The target was a PPOX class F420-dependent enzyme.

Target sequence: MIPNSHRDLLERPVVVSLATAMRDGVMQVQPVWCSYDGEHVLINTLVGRQKFLNLSRRSVATLLAVDPDDANRWLEVRGRVAGWSTDGAGRHVDVLAQAYMGVERYEEAPGELAADRVVVRIAPERVVTMGAGRRTRLAPPASTH

Starting minibinder sequence: GFEDEDEKSDESFEKRMKELREEARELLKKYPESEDDAQLLKLALNMVEKTLDYYRKNGNPSAFEEAEREIARFIAHFKS

All structures and binding changes described here were computed, and none was observed experimentally.

## Design 1: E70D and F74S

Both mutations lay in binder helix 3. The starting design could not be placed reliably on the target, so E70 and F74 had no assignable contacts. Predicted affinity improved, and this design became the current lead. D70 packed against target G48 and formed a salt bridge with R49, while S74 only grazed target V47, G48 and L53. Smaller side chains may have let the helix settle against this loop, although neither mutation could be credited alone.

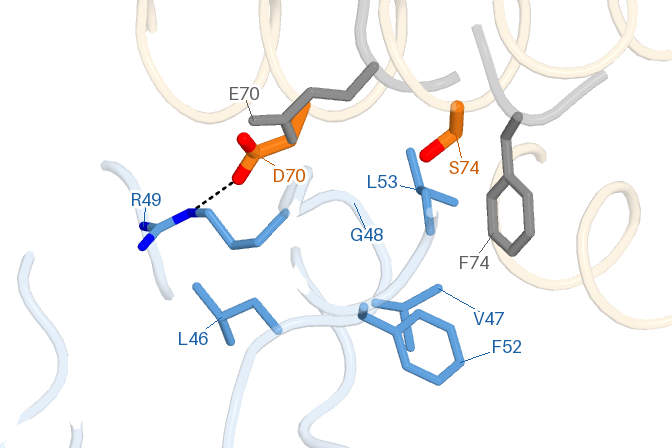
E70D and F74S with target L46, V47, G48, R49, F52 and L53; in all close-ups, old side chains are gray, new ones orange and target residues blue. Only one of the repeated predictions is pictured each time, with dashes for its possible hydrogen bonds; some don't hold up in repeat predictions, and the text doesn't count them.

## Design 2: K50L and T51M

In binder helix 2, K50 packed against target A114, hydrogen-bonded to its backbone and formed a salt bridge with D116; T51 brushed A114. The pair was predicted to be strongly affinity-reducing and was dropped. No reliable binding mode remained. Leucine can make neither of the lysine's polar interactions, a plausible cause, though T51M may have contributed.

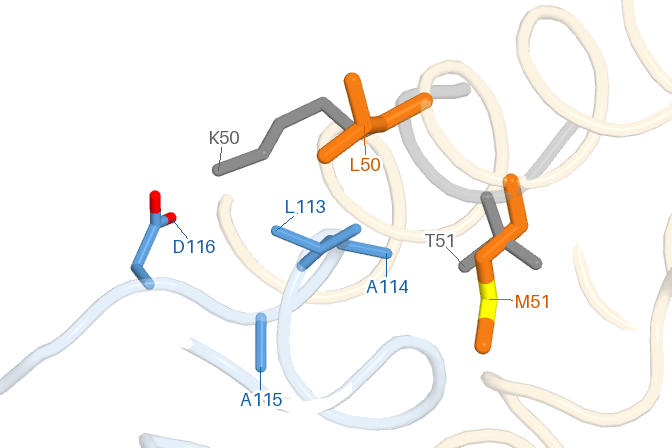
K50L and T51M, laid onto the earlier design's pose, with target L113, A114, A115 and D116.

## Design 3: M47F

M47, in binder helix 2, rested against target V47 and A115. On this prediction, M47F would strengthen binding, and it joined the current lead. F47 kept those contacts and also reached target A114. The broad, rigid ring probably covered these small nonpolar side chains more fully than methionine had.

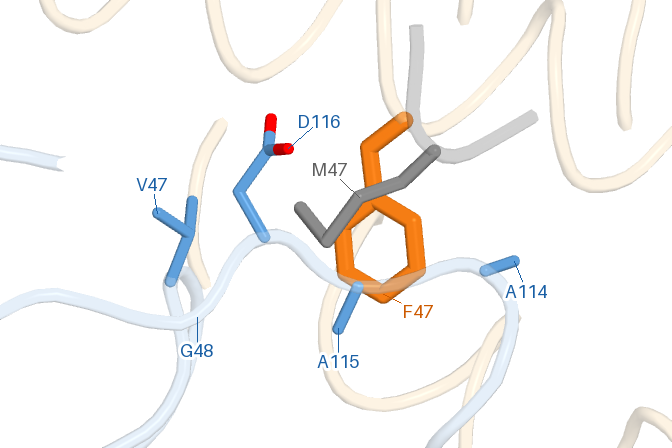
M47F with target V47, G48, A114, A115 and D116.

## Design 4: D36L

D36, in binder helix 2, had no persistent contact with the target. Given D36L, the binder was expected to bind less well, and the mutation was set aside. L36 did pack against W84 on a target strand, so the contacts did not explain the decline.

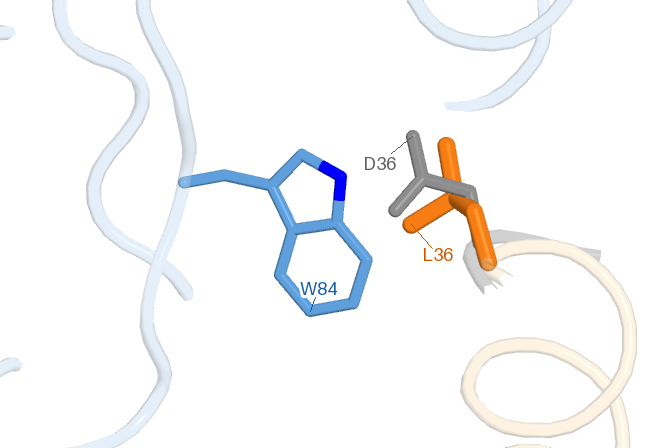
D36L with target W84.

## Design 5: D70E and R73F

In binder helix 3, D70 lay against target G48 and paired with R49, while R73 hydrogen-bonded to the G48 backbone and packed against target Q50 and L53. Predicted affinity fell sharply, and the current lead was kept. The complex could no longer be modelled with confidence. Phenylalanine cannot donate the arginine's hydrogen bond, and the longer glutamate may have fitted poorly, but these effects were not separated.

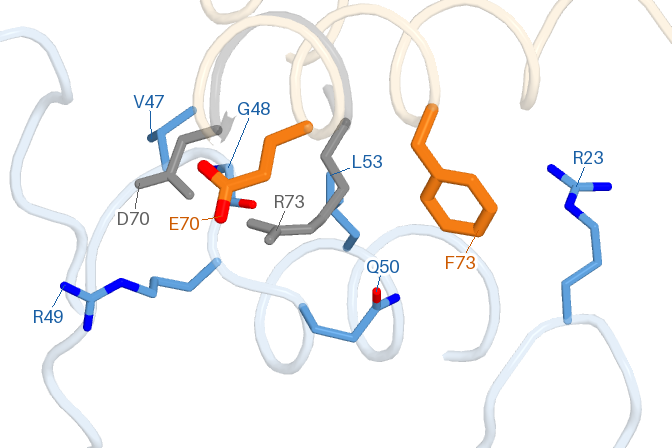
R73F and D70E with target R23, V47, G48, R49, Q50 and L53.

## Design 6: L40I

L40, in binder helix 2, contacted target F52, S56 and W84. L40I was predicted to be affinity-enhancing and was carried forward. I40 stayed against F52 and W84 but left S56. Elsewhere, binder D36 gained contact with target W84 and binder L43 with target D116, while binder F47 lost target V47. The altered side-chain shape may have let the helix reseat favorably.

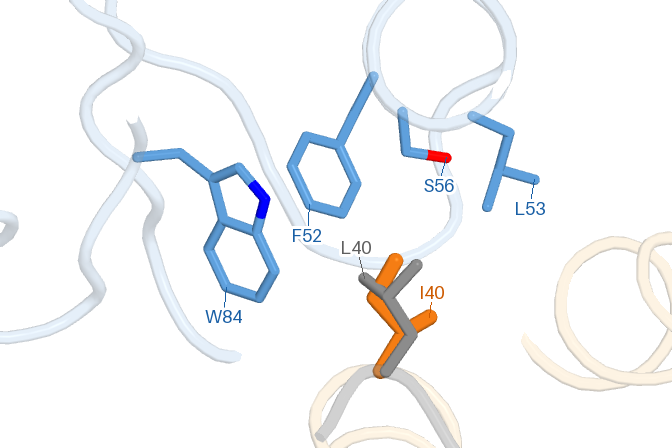
L40I with target F52, L53, S56 and W84.

## Design 7: K50L and R73K

In the current lead, binder K50 packed against target A114 and hydrogen-bonded to its backbone. Binder R73 bonded to the backbone of target G48 and lay against Q50 and L53. According to the prediction, this pair would make binding much weaker, and it was discarded. No dependable placement was found. K50L removed a hydrogen-bond donor, and R73K kept the charge but lost the guanidinium group; either could have been responsible.

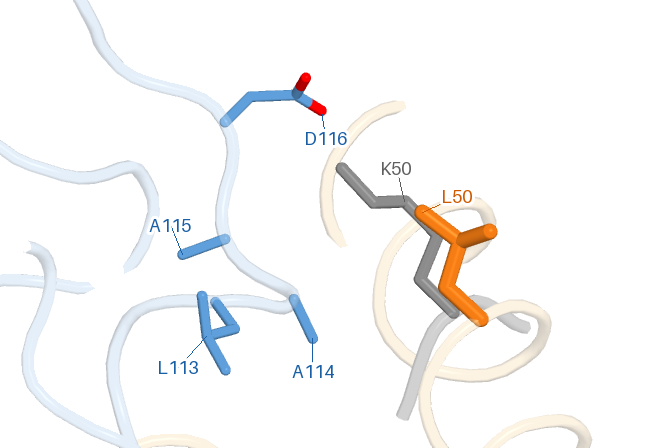
K50L, laid onto the earlier design's pose, with target L113, A114, A115 and D116.

## Design 8: K50R

This mutation replaced only K50, the helix 2 residue bonded to the backbone of target A114. With K50R, the binder was expected to bind about as well as before, and the current lead retained lysine. R50 preserved the packing and hydrogen bond at A114 and formed a salt bridge with target D116, while binder N46 lost its hydrogen bond to D116. The gain and loss may have cancelled.

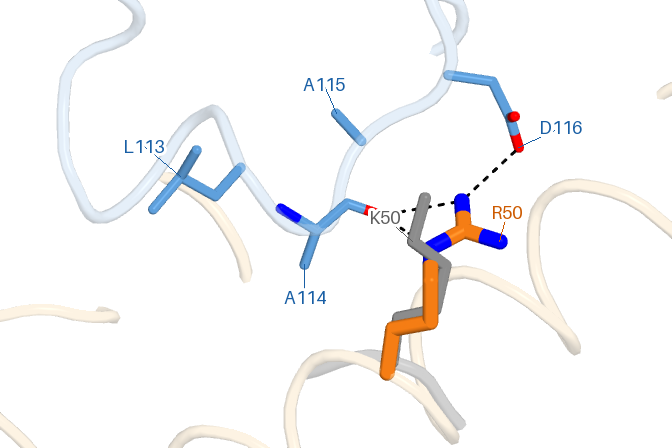
K50R with target L113, A114, A115 and D116.

## Design 9: K50H and Y54M

Binder K50 hydrogen-bonded to target A114, and Y54, a turn further along helix 2, packed against target L113 and A114. Computed affinity worsened greatly, and neither mutation was kept. H50 still touched A114, and M54 touched L113 and A114, but the backbone hydrogen bond vanished, as did that between binder N46 and target D116. Histidine may have been too short, although losing the tyrosine ring could also have mattered.

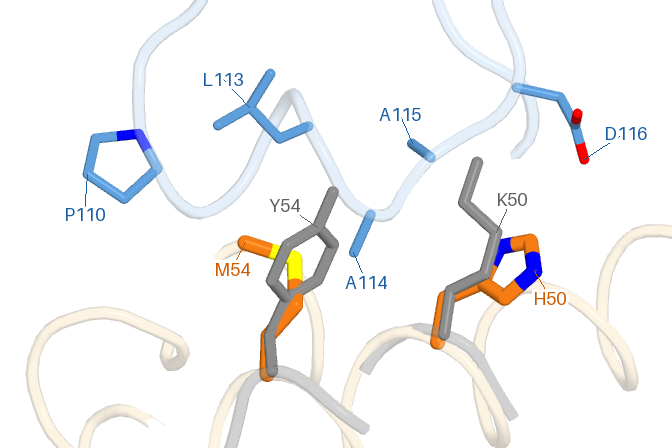
K50H and Y54M with target P110, L113, A114, A115 and D116.

## Design 10: L43S and S74H

L43, in binder helix 2, packed among target V47, W84, T86 and D116. S74, in helix 3, lightly touched target V47, G48 and L53. The variant was predicted to reduce affinity severely and was not pursued. Its position on the target became uncertain. Serine probably left a largely nonpolar site unfilled, but the histidine's share was unknown.

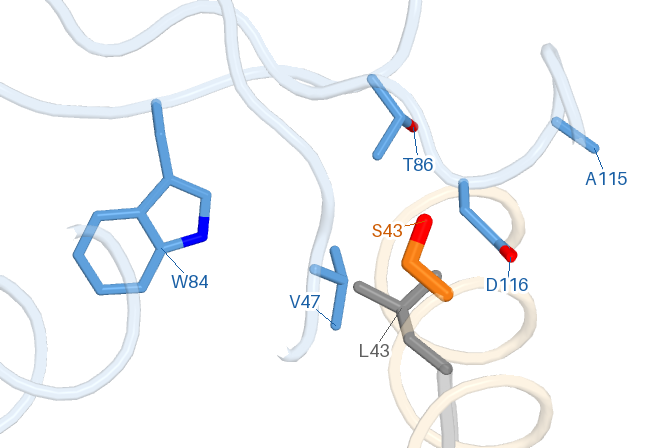
L43S with target V47, W84, T86, A115 and D116.

## Design 11: I40A

Binder I40 sat against target F52 and W84. On this prediction, I40A would leave binding essentially unchanged, and isoleucine stayed. A40 still touched both aromatic residues. Binder D36 traded target W84 for a salt bridge with R58, and binder D37 met target R57; contacts from binder L43 to target D116 and binder H77 to target R57 were lost. Bulk at position 40 appeared dispensable, perhaps because the interface could readjust.

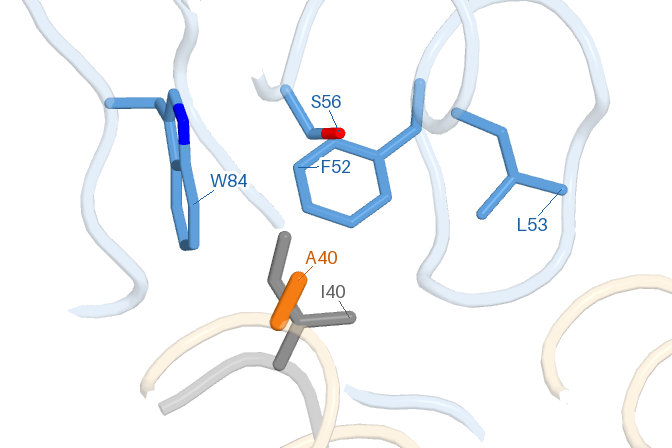
I40A with target F52, L53, S56 and W84.

## Design 12: D70N

Binder D70 packed against target G48 and formed a salt bridge with R49. A binder given D70N was expected to bind worse, so aspartate was retained. N70 kept the G48 contact but lost the salt bridge. Because the two side chains are nearly the same size, the negative charge was the likely difference.

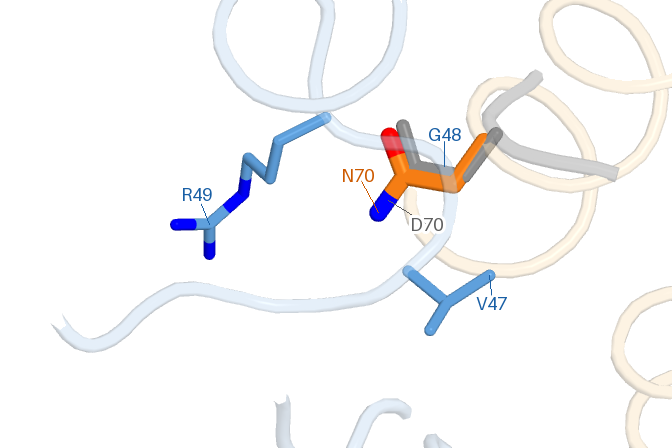
D70N with target V47, G48 and R49.

## Design 13: R73P

R73, in binder helix 3, hydrogen-bonded to the backbone of target G48 and rested on Q50 and L53. Modelled affinity dropped steeply, leaving the current lead in place. The variant had no reliable bound arrangement. Proline removed the side-chain hydrogen-bond donor and may also have distorted the helix.

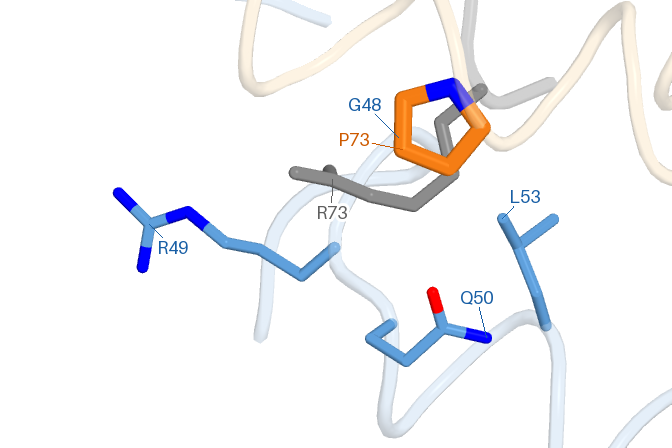
R73P with target G48, R49, Q50 and L53.

## Design 14: R73Y

Tyrosine replaced the same binder arginine, which contacted target G48, Q50 and L53. R73Y was predicted to be a strongly affinity-reducing change and was not adopted. Y73 only skimmed those residues and made no backbone hydrogen bond. A rigid ring apparently could not reproduce arginine's flexible reach and hydrogen-bonding tip.

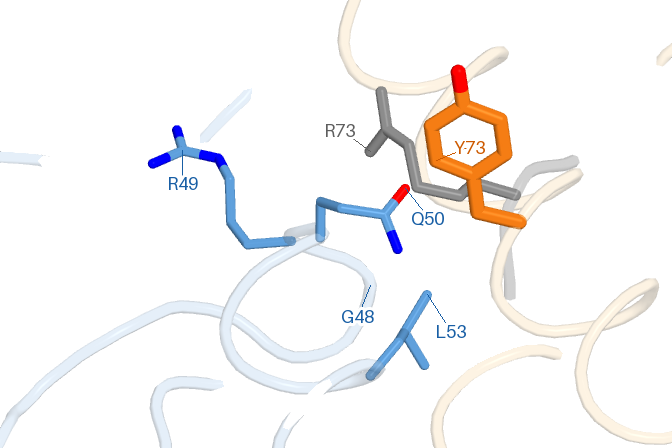
R73Y with target G48, R49, Q50 and L53.

## Design 15: L43Y

Binder L43 occupied the site formed by target V47, W84, T86 and D116. The prediction was that L43Y would weaken binding considerably, and leucine was kept. Y43 retained all these contacts and added a hydrogen bond to T86, so contacts alone did not account for the result. The larger ring may have crowded the site.

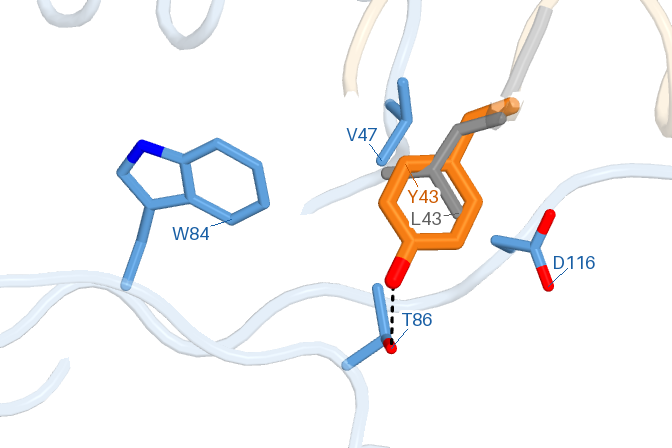
L43Y with target V47, W84, T86 and D116.

## Design 16: S74M

S74, in binder helix 3, made only glancing contact with target V47, G48 and L53. With S74M, the binder was expected to bind better, and this design became the current lead. M74 packed against those same residues. Its flexible, nonpolar chain probably filled space that serine had left open, perhaps adapting more readily than the original phenylalanine.

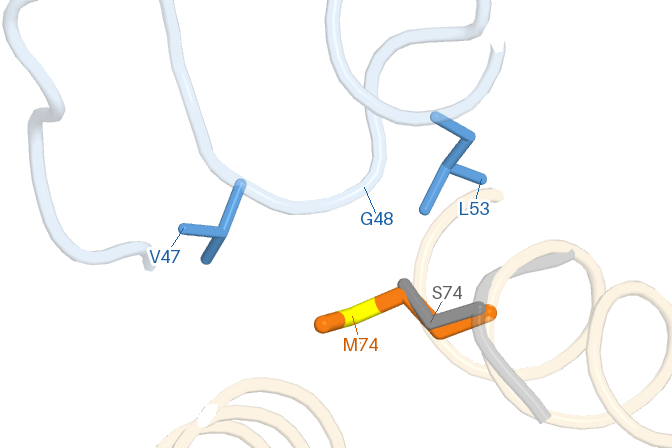
S74M with target V47, G48 and L53.

## Final design and target preferences

The best design overall carried L40I, M47F, E70D and F74M relative to the start. It was predicted to bind far better, with a confidently modelled interface.

Final sequence: GFEDEDEKSDESFEKRMKELREEARELLKKYPESEDDAQILKLALNFVEKTLDYYRKNGNPSAFEEAERDIARMIAHFKS

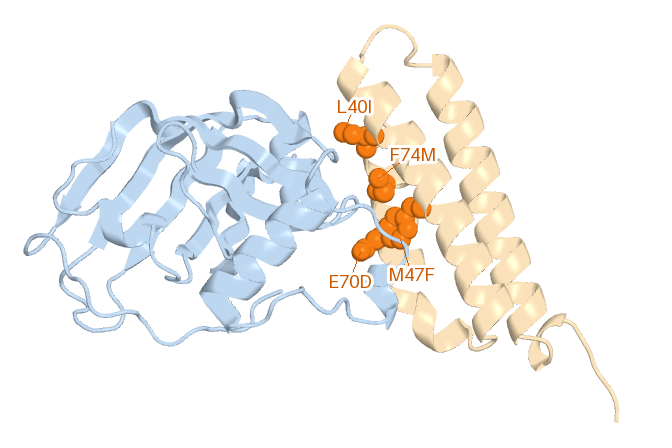
The final complex, with the target pale blue, the binder pale orange and side chains that differ from the start as orange spheres.

The predictions favored a nonpolar center flanked by polar anchors. On binder helix 2, they favored leucine at 43 against target V47, W84, T86 and D116, and phenylalanine at 47 over target A114 and A115. Isoleucine or alanine served at 40, beside target F52 and W84. Position 50 suited a long, positively charged donor, lysine or arginine, able to reach the target's A114 backbone and D116. Binder N46 also bonded to target D116, and Y54 covered target L113 and A114, though neither was tested alone.

On helix 3, the predictions favored aspartate at 70 opposite target R49, arginine at 73 for the target's G48 backbone, and methionine at 74 against target V47, G48 and L53. Binder E66 also paired with target R49, and H77 contacted target R23, L53 and R57; neither was varied.

The predictions argued against leucine at 36, tyrosine at 43, neutralizing D70, and every replacement tried for R73. Serine at 43 and leucine or histidine at 50 were also suspect, although tested only alongside other mutations. Added contacts did not ensure stronger predicted binding, which appeared to depend on filling the nonpolar sites without crowding them while preserving the polar anchors.